The binder covers a surface built from the target's N-terminal loop and first strand, the flanks of two helices, and a neighbouring loop and strand. It mixes exposed hydrophobic side chains with several lysines and arginines. The target is a type II toxin-antitoxin system RelE/ParE family toxin from Comamonadaceae, and the binder is an antibody Fv. All structures and effects on binding here are estimates from structure prediction, not measurements.

Target sequence: MTGPRKVVILQSAKSDYRRIKNDVTQKFGAETWLEINQEWKVKLNKLAVNPELGSNISELDGTGWTGFKRYQHKNAYVVYLSTDALLTVYMFIPSMRDFRRHLMDRLLAA

Starting design: VH: EVQLVESGGGLVQPGGSLRLSCAASGFNIDEYNIHWVRQAPGKGLEWVASIIGFFAFTYYADSVKGRFTISADTSKNTAYLQMNSLRAEDTAVYYCARQEGPGLFYFAYWGQGTLVTVSS VL: DIQMTQSPSSLSASVGDRVTITCRASQSISSDLAWYQQKPGKAPKLLIYSASSLQSGVPSRFSGSRSGTDFTLTISSLQPEDFATYYCQQDFRYPFTFGQGTKVEIK

Predicted complex (target, then binder):
Amino acid sequence: MTGPRKVVILQSAKSDYRRIKNDVTQKFGAETWLEINQEWKVKLNKLAVNPELGSNISELDGTGWTGFKRYQHKNAYVVYLSTDALLTVYMFIPSMRDFRRHLMDRLLAA
Amino acid sequence: EVQLVESGGGLVQPGGSLRLSCAASGFNIDEYNIHWVRQAPGKGLEWVASIIGFFAFTYYADSVKGRFTISADTSKNTAYLQMNSLRAEDTAVYYCARQEGPGLFYFAYWGQGTLVTVSS
Amino acid sequence: DIQMTQSPSSLSASVGDRVTITCRASQSISSDLAWYQQKPGKAPKLLIYSASSLQSGVPSRFSGSRSGTDFTLTISSLQPEDFATYYCQQDFRYPFTFGQGTKVEIK
């Protein structure tokens, strides 16, 4: 039986996560953030075992950006790519905001 | 210069607890993964636990899951291994290690280890 | 879990000998395999990563290769400082696992 993939979190995703952490902490307090952080640990571990739990991203169809998936938890999506060895987290996008716009802004800025 | 210095090893009775420290210098631990690897006397190497930098995502070997907790304090640039419910088979030299780069998982840097002895 | 079966468990060799140590993974691990050298009382030292890439500062007499799930560490001409125990380790997936070790002793 093979364990979870190695999780690699790109600098852009670290920045996104830091922003979400700061927003949640300011609005709801540090204890709420600790719960959300623990929940994200669980979800990322599940994706590291089975990346097919996420959904294809139709906004990327025809763009050449292939294989990316998204997974929603609470008010954010995680956008990731997987290989047999790796789960690479590219970004976190708040789900209350225009997903398409934020995704395209990030891809064009790269 | 990258350095890792373990401390906190010693003699402890079965069922006891001990906290190991891994003081890092030459890099920020929130940008890298820190790993604990142990070696029982006269035996081979066993991976024990890993912590993913800033996000504090953690992974454990089945042999220690539920008993050991890896953590990090970025203000002290130090990782920890809290070991509870210790057993004789936990007796080992414990090394902390870091990979070469943030997305790499082979162990390029090692401390010199700290001995934990679990005995009556 | 991915088991790493290392052989031989020990060998005796003379300075100048060509030494070969093998490591077999219980499943495909791509090239996600590292080799370490360990001397008594010291921490392991990384020699080879990604199956065949030589770590900076490691002598060129050390080399690694892969054939499917079989991995080989070769020392082309054994030197006195190479008498040590050698370990392979897969870094493909958690839990990361090591071979049992190969002790290289002076003949």
């Amino acid at each position: 039986m093979t364990g979870p993939r190695k999780v690699v979190i790109l600098q852009s995703a670290k920045s996104d996560y830091r922003r979400i952490k700061n927003d949640v902490t300011q609005k709801f307090g540090a204890e709420t953030w600790l719960e959300i952080n623990q929940e994200w640990k669980v979800k990322l571990n599940k994706l590291a075992v089975n990346p097919e739990l996420g959904s294809n991203i139709s906004e990327l169809d025809g763009t050449g950006w292939t294989g990316f998936k998204r997974y929603q938890h609470k008010n954010a999506y995680v956008v990731y790519l997987s290989t047999d060895a790796l789960l690479t987290v590219y970004m976190f996008i708040p789900s209350m905001r225009d997903f398409r716009r934020h995704l395209m802004d990030r891809l064009l800025a790269a | 210069e990258v350095q890792l210095v373990e401390s906190g090893g010693g003699l402890v009775q079965p069922g006891g607890s001990l906290r190991l420290s891994c003081a890092a210098s030459g890099f920020n631990i929130d940008e890298y993964n820190i790993h604990w690897v142990r070696q029982a006397p006269g035996k081979g190497l066993e991976w024990v636990a890993s912590i993913i930098g800033f996000f504090a995502f953690t992974y454990y070997a089945d042999s220690v899951k539920g008993r050991f907790t890896i953590s990090a304090d970025t203000s002290k640039n130090t990782a920890y291994l809290q070991m509870n419910s210790l057993r004789a088979e936990d007796t080992a030299v414990y090394y902390c290690a870091r990979q070469e780069g943030p997305g790499l998982f082979y162990f390029a840097y090692w401390g010199q280890g700290t001995l934990v002895t679990v005995s009556s | 879990d991915i088991q790493m079966t290392q052989s031989p468990s020990s060998l005796s060799a003379s300075v100048g000998d060509r030494v070969t140590i093998t490591c077999r993974a219980s499943q495909s691990i791509s090239s996600d395999l590292a080799w370490y050298q360990q001397k008594p009382g010291k921490a392991p030292k990384l020699l080879i990563y990604s199956a065949s890439s030589l770590q900076s500062g490691v002598p060129s007499r050390f080399s690694g290769s892969r054939s499917g799930t079989d991995f080989t560490l070769t020392i082309s001409s054994l030197q006195p400082e190479d008498f040590a125990t050698y370990y392979c380790q897969q870094d493909f997936r958690y839990p990361f696992t090591f071979g049992q070790g190969t002790k290289v002793e002076i003949k």

Numbering runs sequentially along each chain. Antibody residues are marked HC (heavy chain) or LC (light chain), and unmarked residues belong to the target. At the start, CDR-H2 lies against I9 and the helices, CDR-H3 meets K6 and V8, and CDR-L3 runs along the N-terminal residues and reaches D84 and A85.

The first variant is HC F105G with LC F92H, and predicted binding is improved. HC F105 in CDR-H3 packs against K6 and V8, whereas glycine only grazes K6 and nearby HC P102 takes up contact with V8. Removing the ring may let the loop settle against the strand. In CDR-L3, the histidine stays against D84 and A85 and adds a hydrogen bond to D84. The salt bridges from HC E31 to K14 and LC D32 to K6 are lost. Either mutation could carry the gain, and the pair becomes the working design.

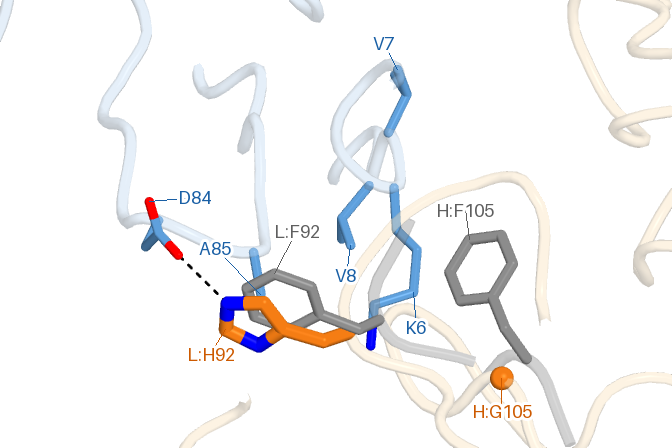
LC F92H and HC F105G near K6, V8, D84 and A85, with old side chains in gray, new ones in orange and target residues in blue. Dashes in these pictures mark polar contacts in a single prediction; some don't hold up in repeat predictions, and the text doesn't count them.

HC F57L/G103A with the reversion LC H92F is predicted to bind more tightly. Leucine in CDR-H2 keeps the contacts with V7 and K41 but gives up L44. HC A103 retains the backbone hydrogen bond to K6, and its added methyl group reaches L86, plausibly a useful hydrophobic contact. LC F92 gives up the histidine's hydrogen bond to D84, which therefore seems dispensable, and the salt bridge from LC D32 to K6 returns. All three mutations are carried forward.

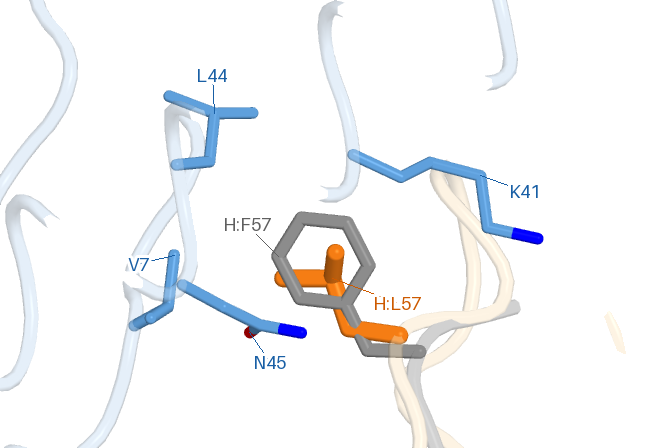
HC F57L with V7, K41, L44 and N45.

Combining HC L57F with LC F96Y is predicted to diminish binding sharply. The restored phenylalanine regains L44 alongside V7 and K41, and the tyrosine in CDR-L3 rests against K6 as its predecessor does. These contacts do not explain the drop, and the working design stays as it is.

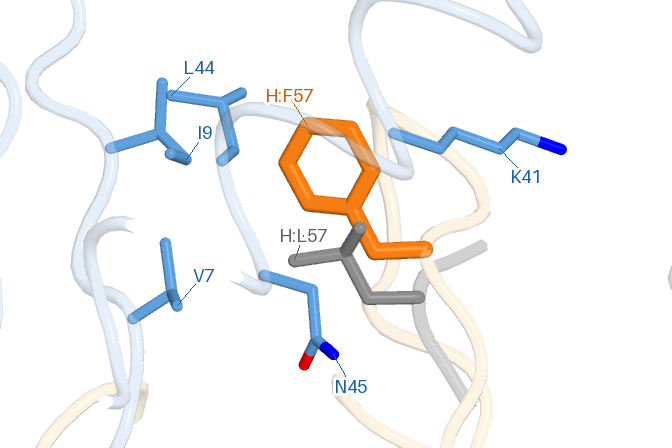
HC L57F beside V7, I9, K41 and L44.

For HC F54H/L57I, predicted binding is reduced. HC F54 spreads over K14, Y17 and R18, but the smaller, more polar histidine reaches only K14. Isoleucine, branched closer to the backbone than leucine, trades V7 and K41 for L44, and HC Y59 stops packing against N45. Thinner packing at either site could be responsible, and neither mutation is kept.

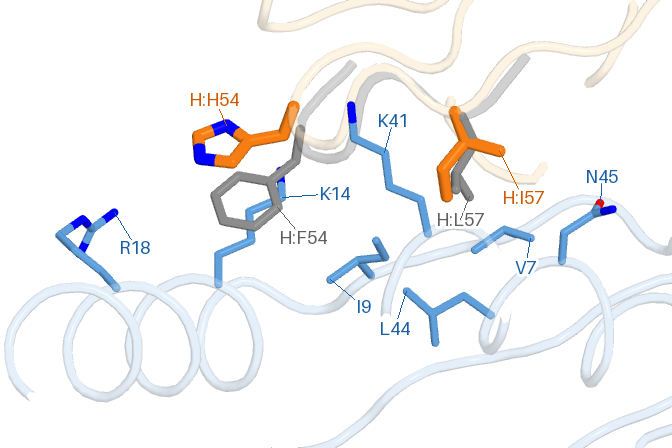
HC F54H and HC L57I among V7, K14, R18, K41 and L44.

The variant HC A103Y with LC R93N is predicted to bind far more weakly. Tyrosine covers V8, L10, L86 and T88 but lacks the alanine's backbone hydrogen bond to K6. LC R93 lies against T2 and R5 and hydrogen-bonds to the backbones of G3 and D84, while the short asparagine merely brushes A85 and L86. The binder shifts, and HC Y59 loses P4 and its hydrogen bond to N45. The new contacts apparently cannot replace these anchors.

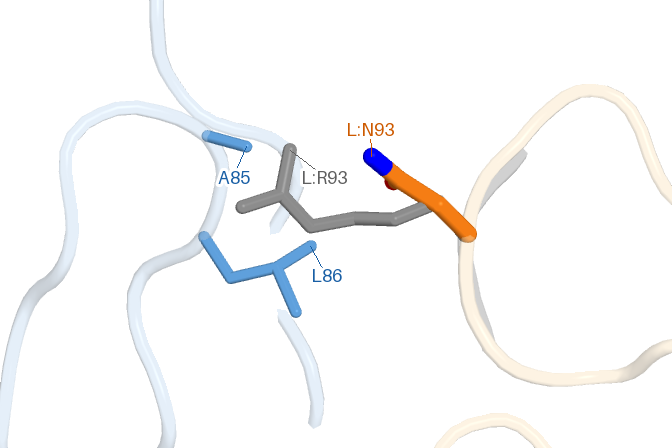
LC R93N near A85 and L86, with the old binder laid onto the new pose.

With HC F54Q/A56P and LC D91E, predicted binding is reduced. Glutamine holds K14 but loses Y17 and R18. Proline preserves the backbone hydrogen bond from HC A56 to K41. The longer glutamate in CDR-L3 keeps the backbone hydrogen bond to K6 but loses the salt bridge, so matching charge alone does not preserve that pairing. Both losses may contribute.

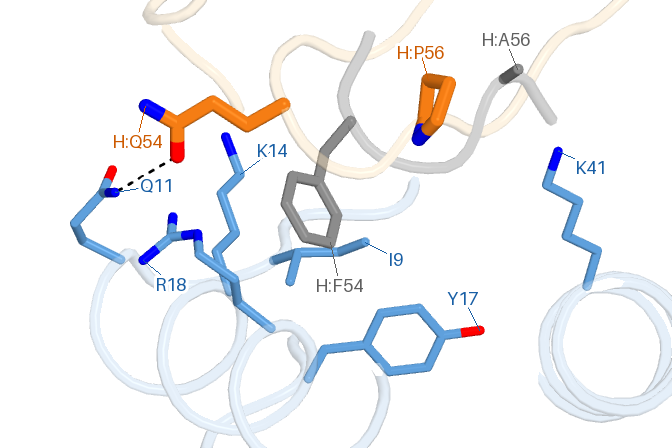
HC F54Q and HC A56P with K14, Y17, R18 and K41.

Next, HC G53V/F55I is predicted to boost binding. Neither residue at HC 53 makes a steady target contact, though valine could restrain CDR-H2. Isoleucine keeps I9 and Y17, gives up the phenylalanine's contacts with L44 and the target's F92, and gains a backbone hydrogen bond to N37. HC I52 now packs on V7, and HC E31 hydrogen-bonds to Q11. A smaller hydrophobic side chain may seat the loop better, although the two mutations are not separated. This becomes the working design.

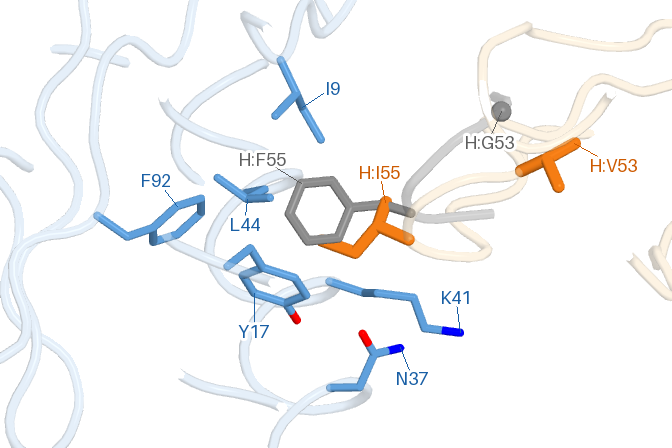
HC F55I and HC G53V with I9, Y17, N37, L44 and the target's F92.

Predicted binding is greatly reduced for HC F54V/I55E/G105V. The model finds no reliable placement for this variant, so its contacts cannot be read. Possible causes include losing the ring over Y17 and R18, placing a charge against hydrophobic I9, and adding bulk to CDR-H3.

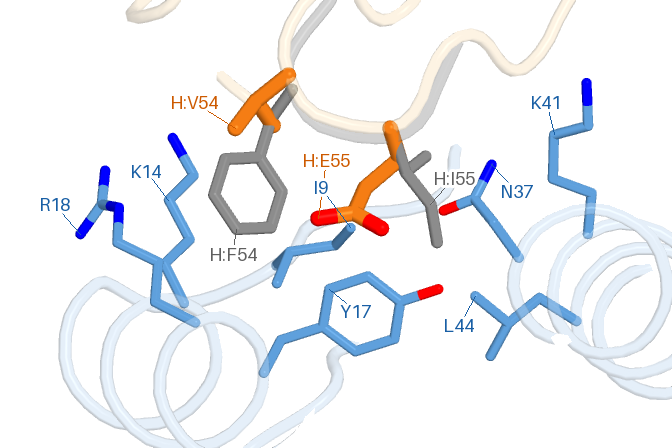
HC I55E and HC F54V laid onto the earlier design's pose, near I9, K14, Y17 and R18.

HC E31D/I55L leaves predicted binding essentially unchanged. In CDR-H1, the shorter aspartate loses the hydrogen bond to Q11 and the salt bridges to K14 and R18. Leucine keeps I9, Y17 and the backbone bond to N37, and adds K41. Either the glutamate's contacts matter little or the leucine compensates. The working design retains HC E31 and HC I55.

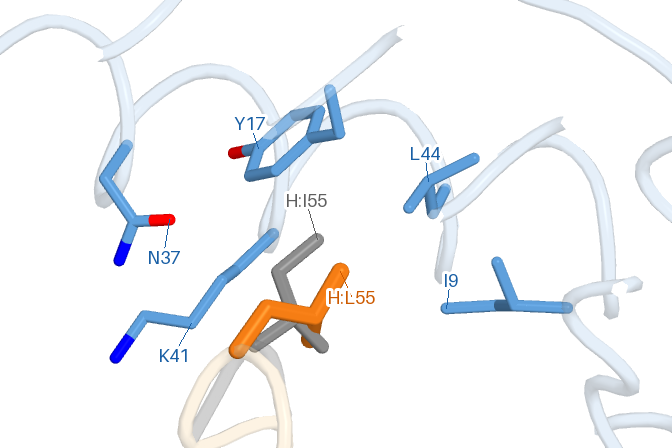
HC I55L with I9, Y17, N37 and K41.

The pair HC F54Q/A56W is predicted to bind much more weakly. Glutamine again reaches only K14, while tryptophan keeps the backbone bond to K41 and gains no packing for its size. HC E31 also loses Q11, K14 and R18. The combination seems to loosen the hold on this helix.

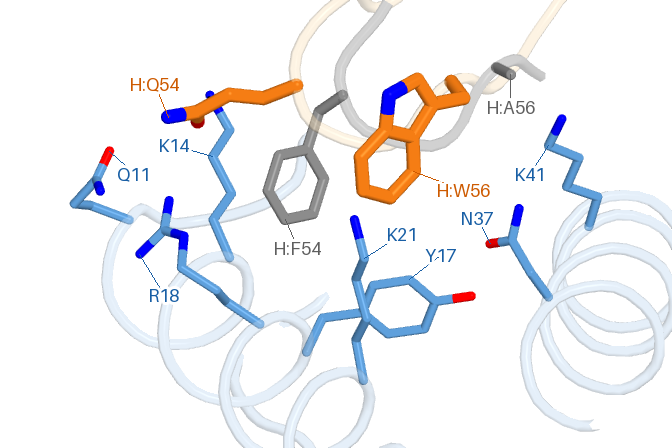
HC F54Q and HC A56W near Q11, K14, Y17, R18 and K41.

For HC D30E with LC F96Y, predicted binding is about the same. The CDR-H1 aspartate skims R18, and glutamate skims K14 as well. The tyrosine stays against K6, although HC A103 loses its backbone bond there and HC Y59 its packing on N45. Neither mutation is adopted. LC F96Y looks tolerable here, hinting that the earlier drop involved HC L57F, but the backgrounds differ.

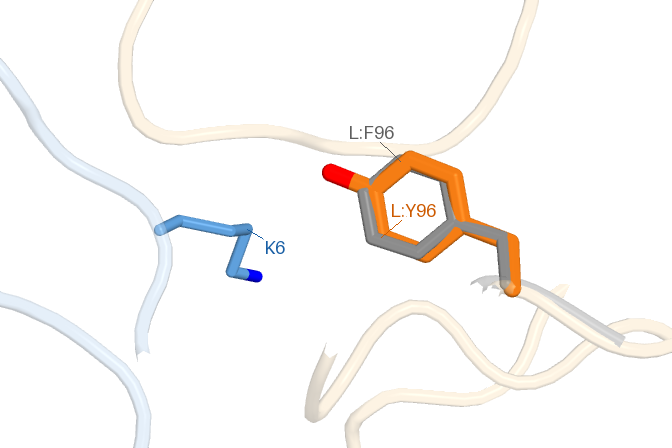
LC F96Y beside K6.

HC G105P with LC R93G is predicted to diminish binding. Proline packs on K6, but HC P102 leaves V8 and HC A103 loses its bond to K6, perhaps because the ring reshapes CDR-H3. Glycine gives up all the arginine's contacts. Removing a positive charge beside R5 and gaining a salt bridge from HC D30 to R18 do not appear to offset this.

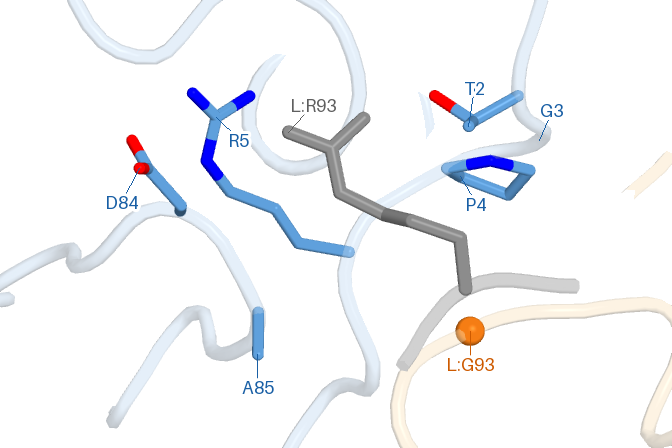
LC R93G with T2, G3, R5 and D84.

The variant HC E31Y/A56S with LC F92M is predicted to bind more weakly. Tyrosine only brushes Q11, K14 and R18, where glutamate forms polar bonds. Serine keeps the backbone bond to K41 and methionine still covers D84 and A85, but LC D32 loses its salt bridge to K6. The combined loss of charge pairs is one possible cause.

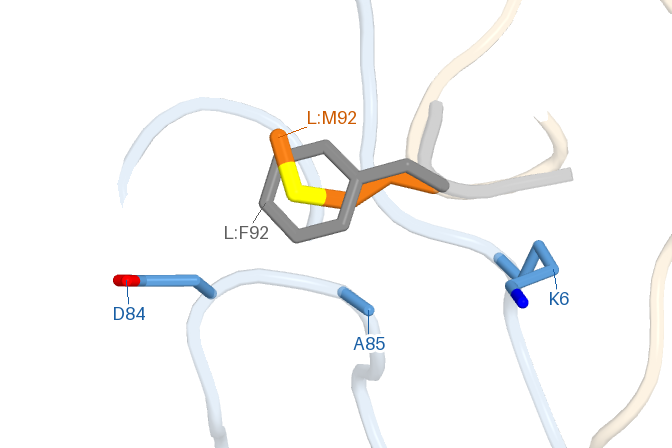
LC F92M near K6, D84 and A85.

When HC E31Y/I55Y is joined with LC D32W, predicted binding is strongly reduced. HC Y31 makes no lasting contact. HC Y55 packs on I9, K14 and Y17 but lacks the backbone bond to N37, and HC F54 loses Y17, which suggests crowding. In CDR-L1, tryptophan replaces the salt bridge to K6 with packing on K6, A85 and L86. These larger rings seem a poor exchange for the polar bonds.

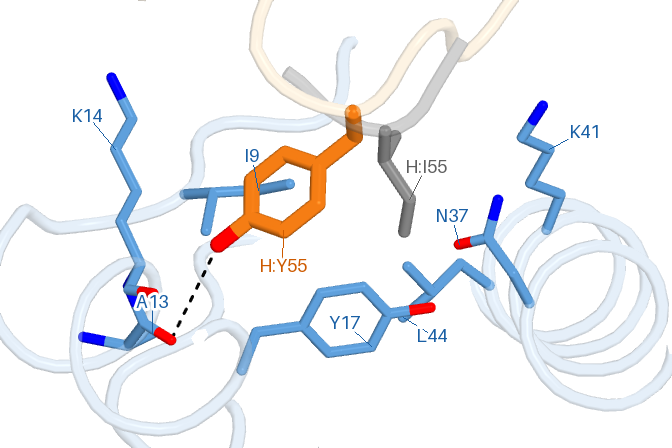
HC I55Y with I9, K14, Y17 and N37.

HC F54R with LC F92N/Y94R is predicted to bind far more weakly. No dependable complex emerges. Three aromatic contacts are at stake, including that of LC Y94, which packs on P4 and K6 and shares a backbone hydrogen bond with P4. The arginines would also face K14, R18 and K6, so charge repulsion is plausible.

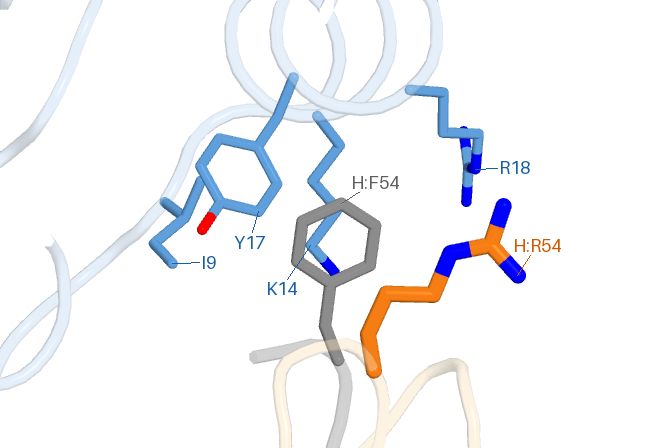
HC F54R laid onto the earlier design's pose, near K14, Y17 and R18.

With LC F92A/F96W, predicted binding is reduced. Alanine loses the packing on D84 and A85, only grazing K6 and A85. Tryptophan still meets K6, but LC Y94 and LC D32 lose their contacts with that lysine. Shrinking one side chain and enlarging the other probably disturbs the fit around K6, so the working design stands.

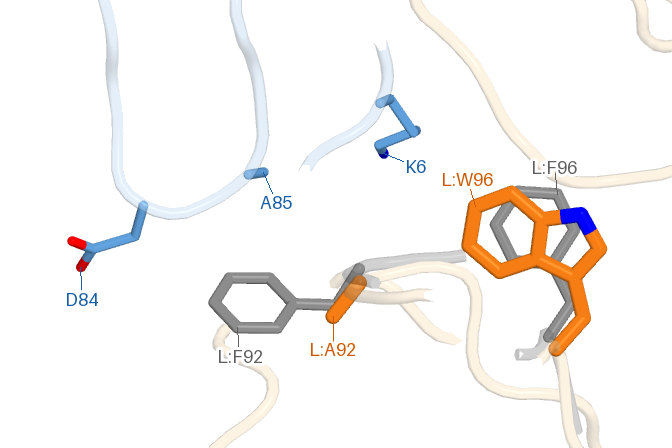
LC F92A and LC F96W with K6, D84 and A85.

The best design overall carries HC G53V/F55I/F57L/G103A/F105G and the original light chain. It is predicted to bind far more tightly than the start, with a confidently modelled interface.

Final design: VH: EVQLVESGGGLVQPGGSLRLSCAASGFNIDEYNIHWVRQAPGKGLEWVASIIVFIALTYYADSVKGRFTISADTSKNTAYLQMNSLRAEDTAVYYCARQEGPALGYFAYWGQGTLVTVSS VL: DIQMTQSPSSLSASVGDRVTITCRASQSISSDLAWYQQKPGKAPKLLIYSASSLQSGVPSRFSGSRSGTDFTLTISSLQPEDFATYYCQQDFRYPFTFGQGTKVEIK

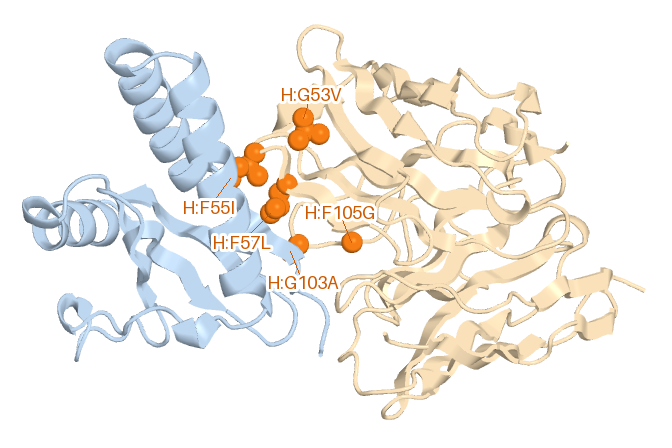
The final complex, with the target in pale blue, the binder in pale orange and side chains that differ from the start as orange spheres.

Although every mutation is tested in combination, the predictions favor a consistent pattern. The helical side suits an aromatic HC F54 across K14, Y17 and R18, isoleucine or leucine at HC 55 against I9 and Y17, and leucine at HC 57 against V7 and K41. HC Y59 holds P4 and N45. Along the strand, small residues at HC 103 and HC 105 go with HC P102 packing on V8.

Around K6, the predictions favor the acidic LC D32 and LC D91 together with the aromatic LC Y94 and LC F96. LC F92 covers D84 and A85, and the long LC R93 bonds to the target backbone. They argue against polar replacements at HC 54, charge or large rings at HC 55, bulk at HC 56 or HC 103, shortening LC R93, and new positive charges facing this basic surface.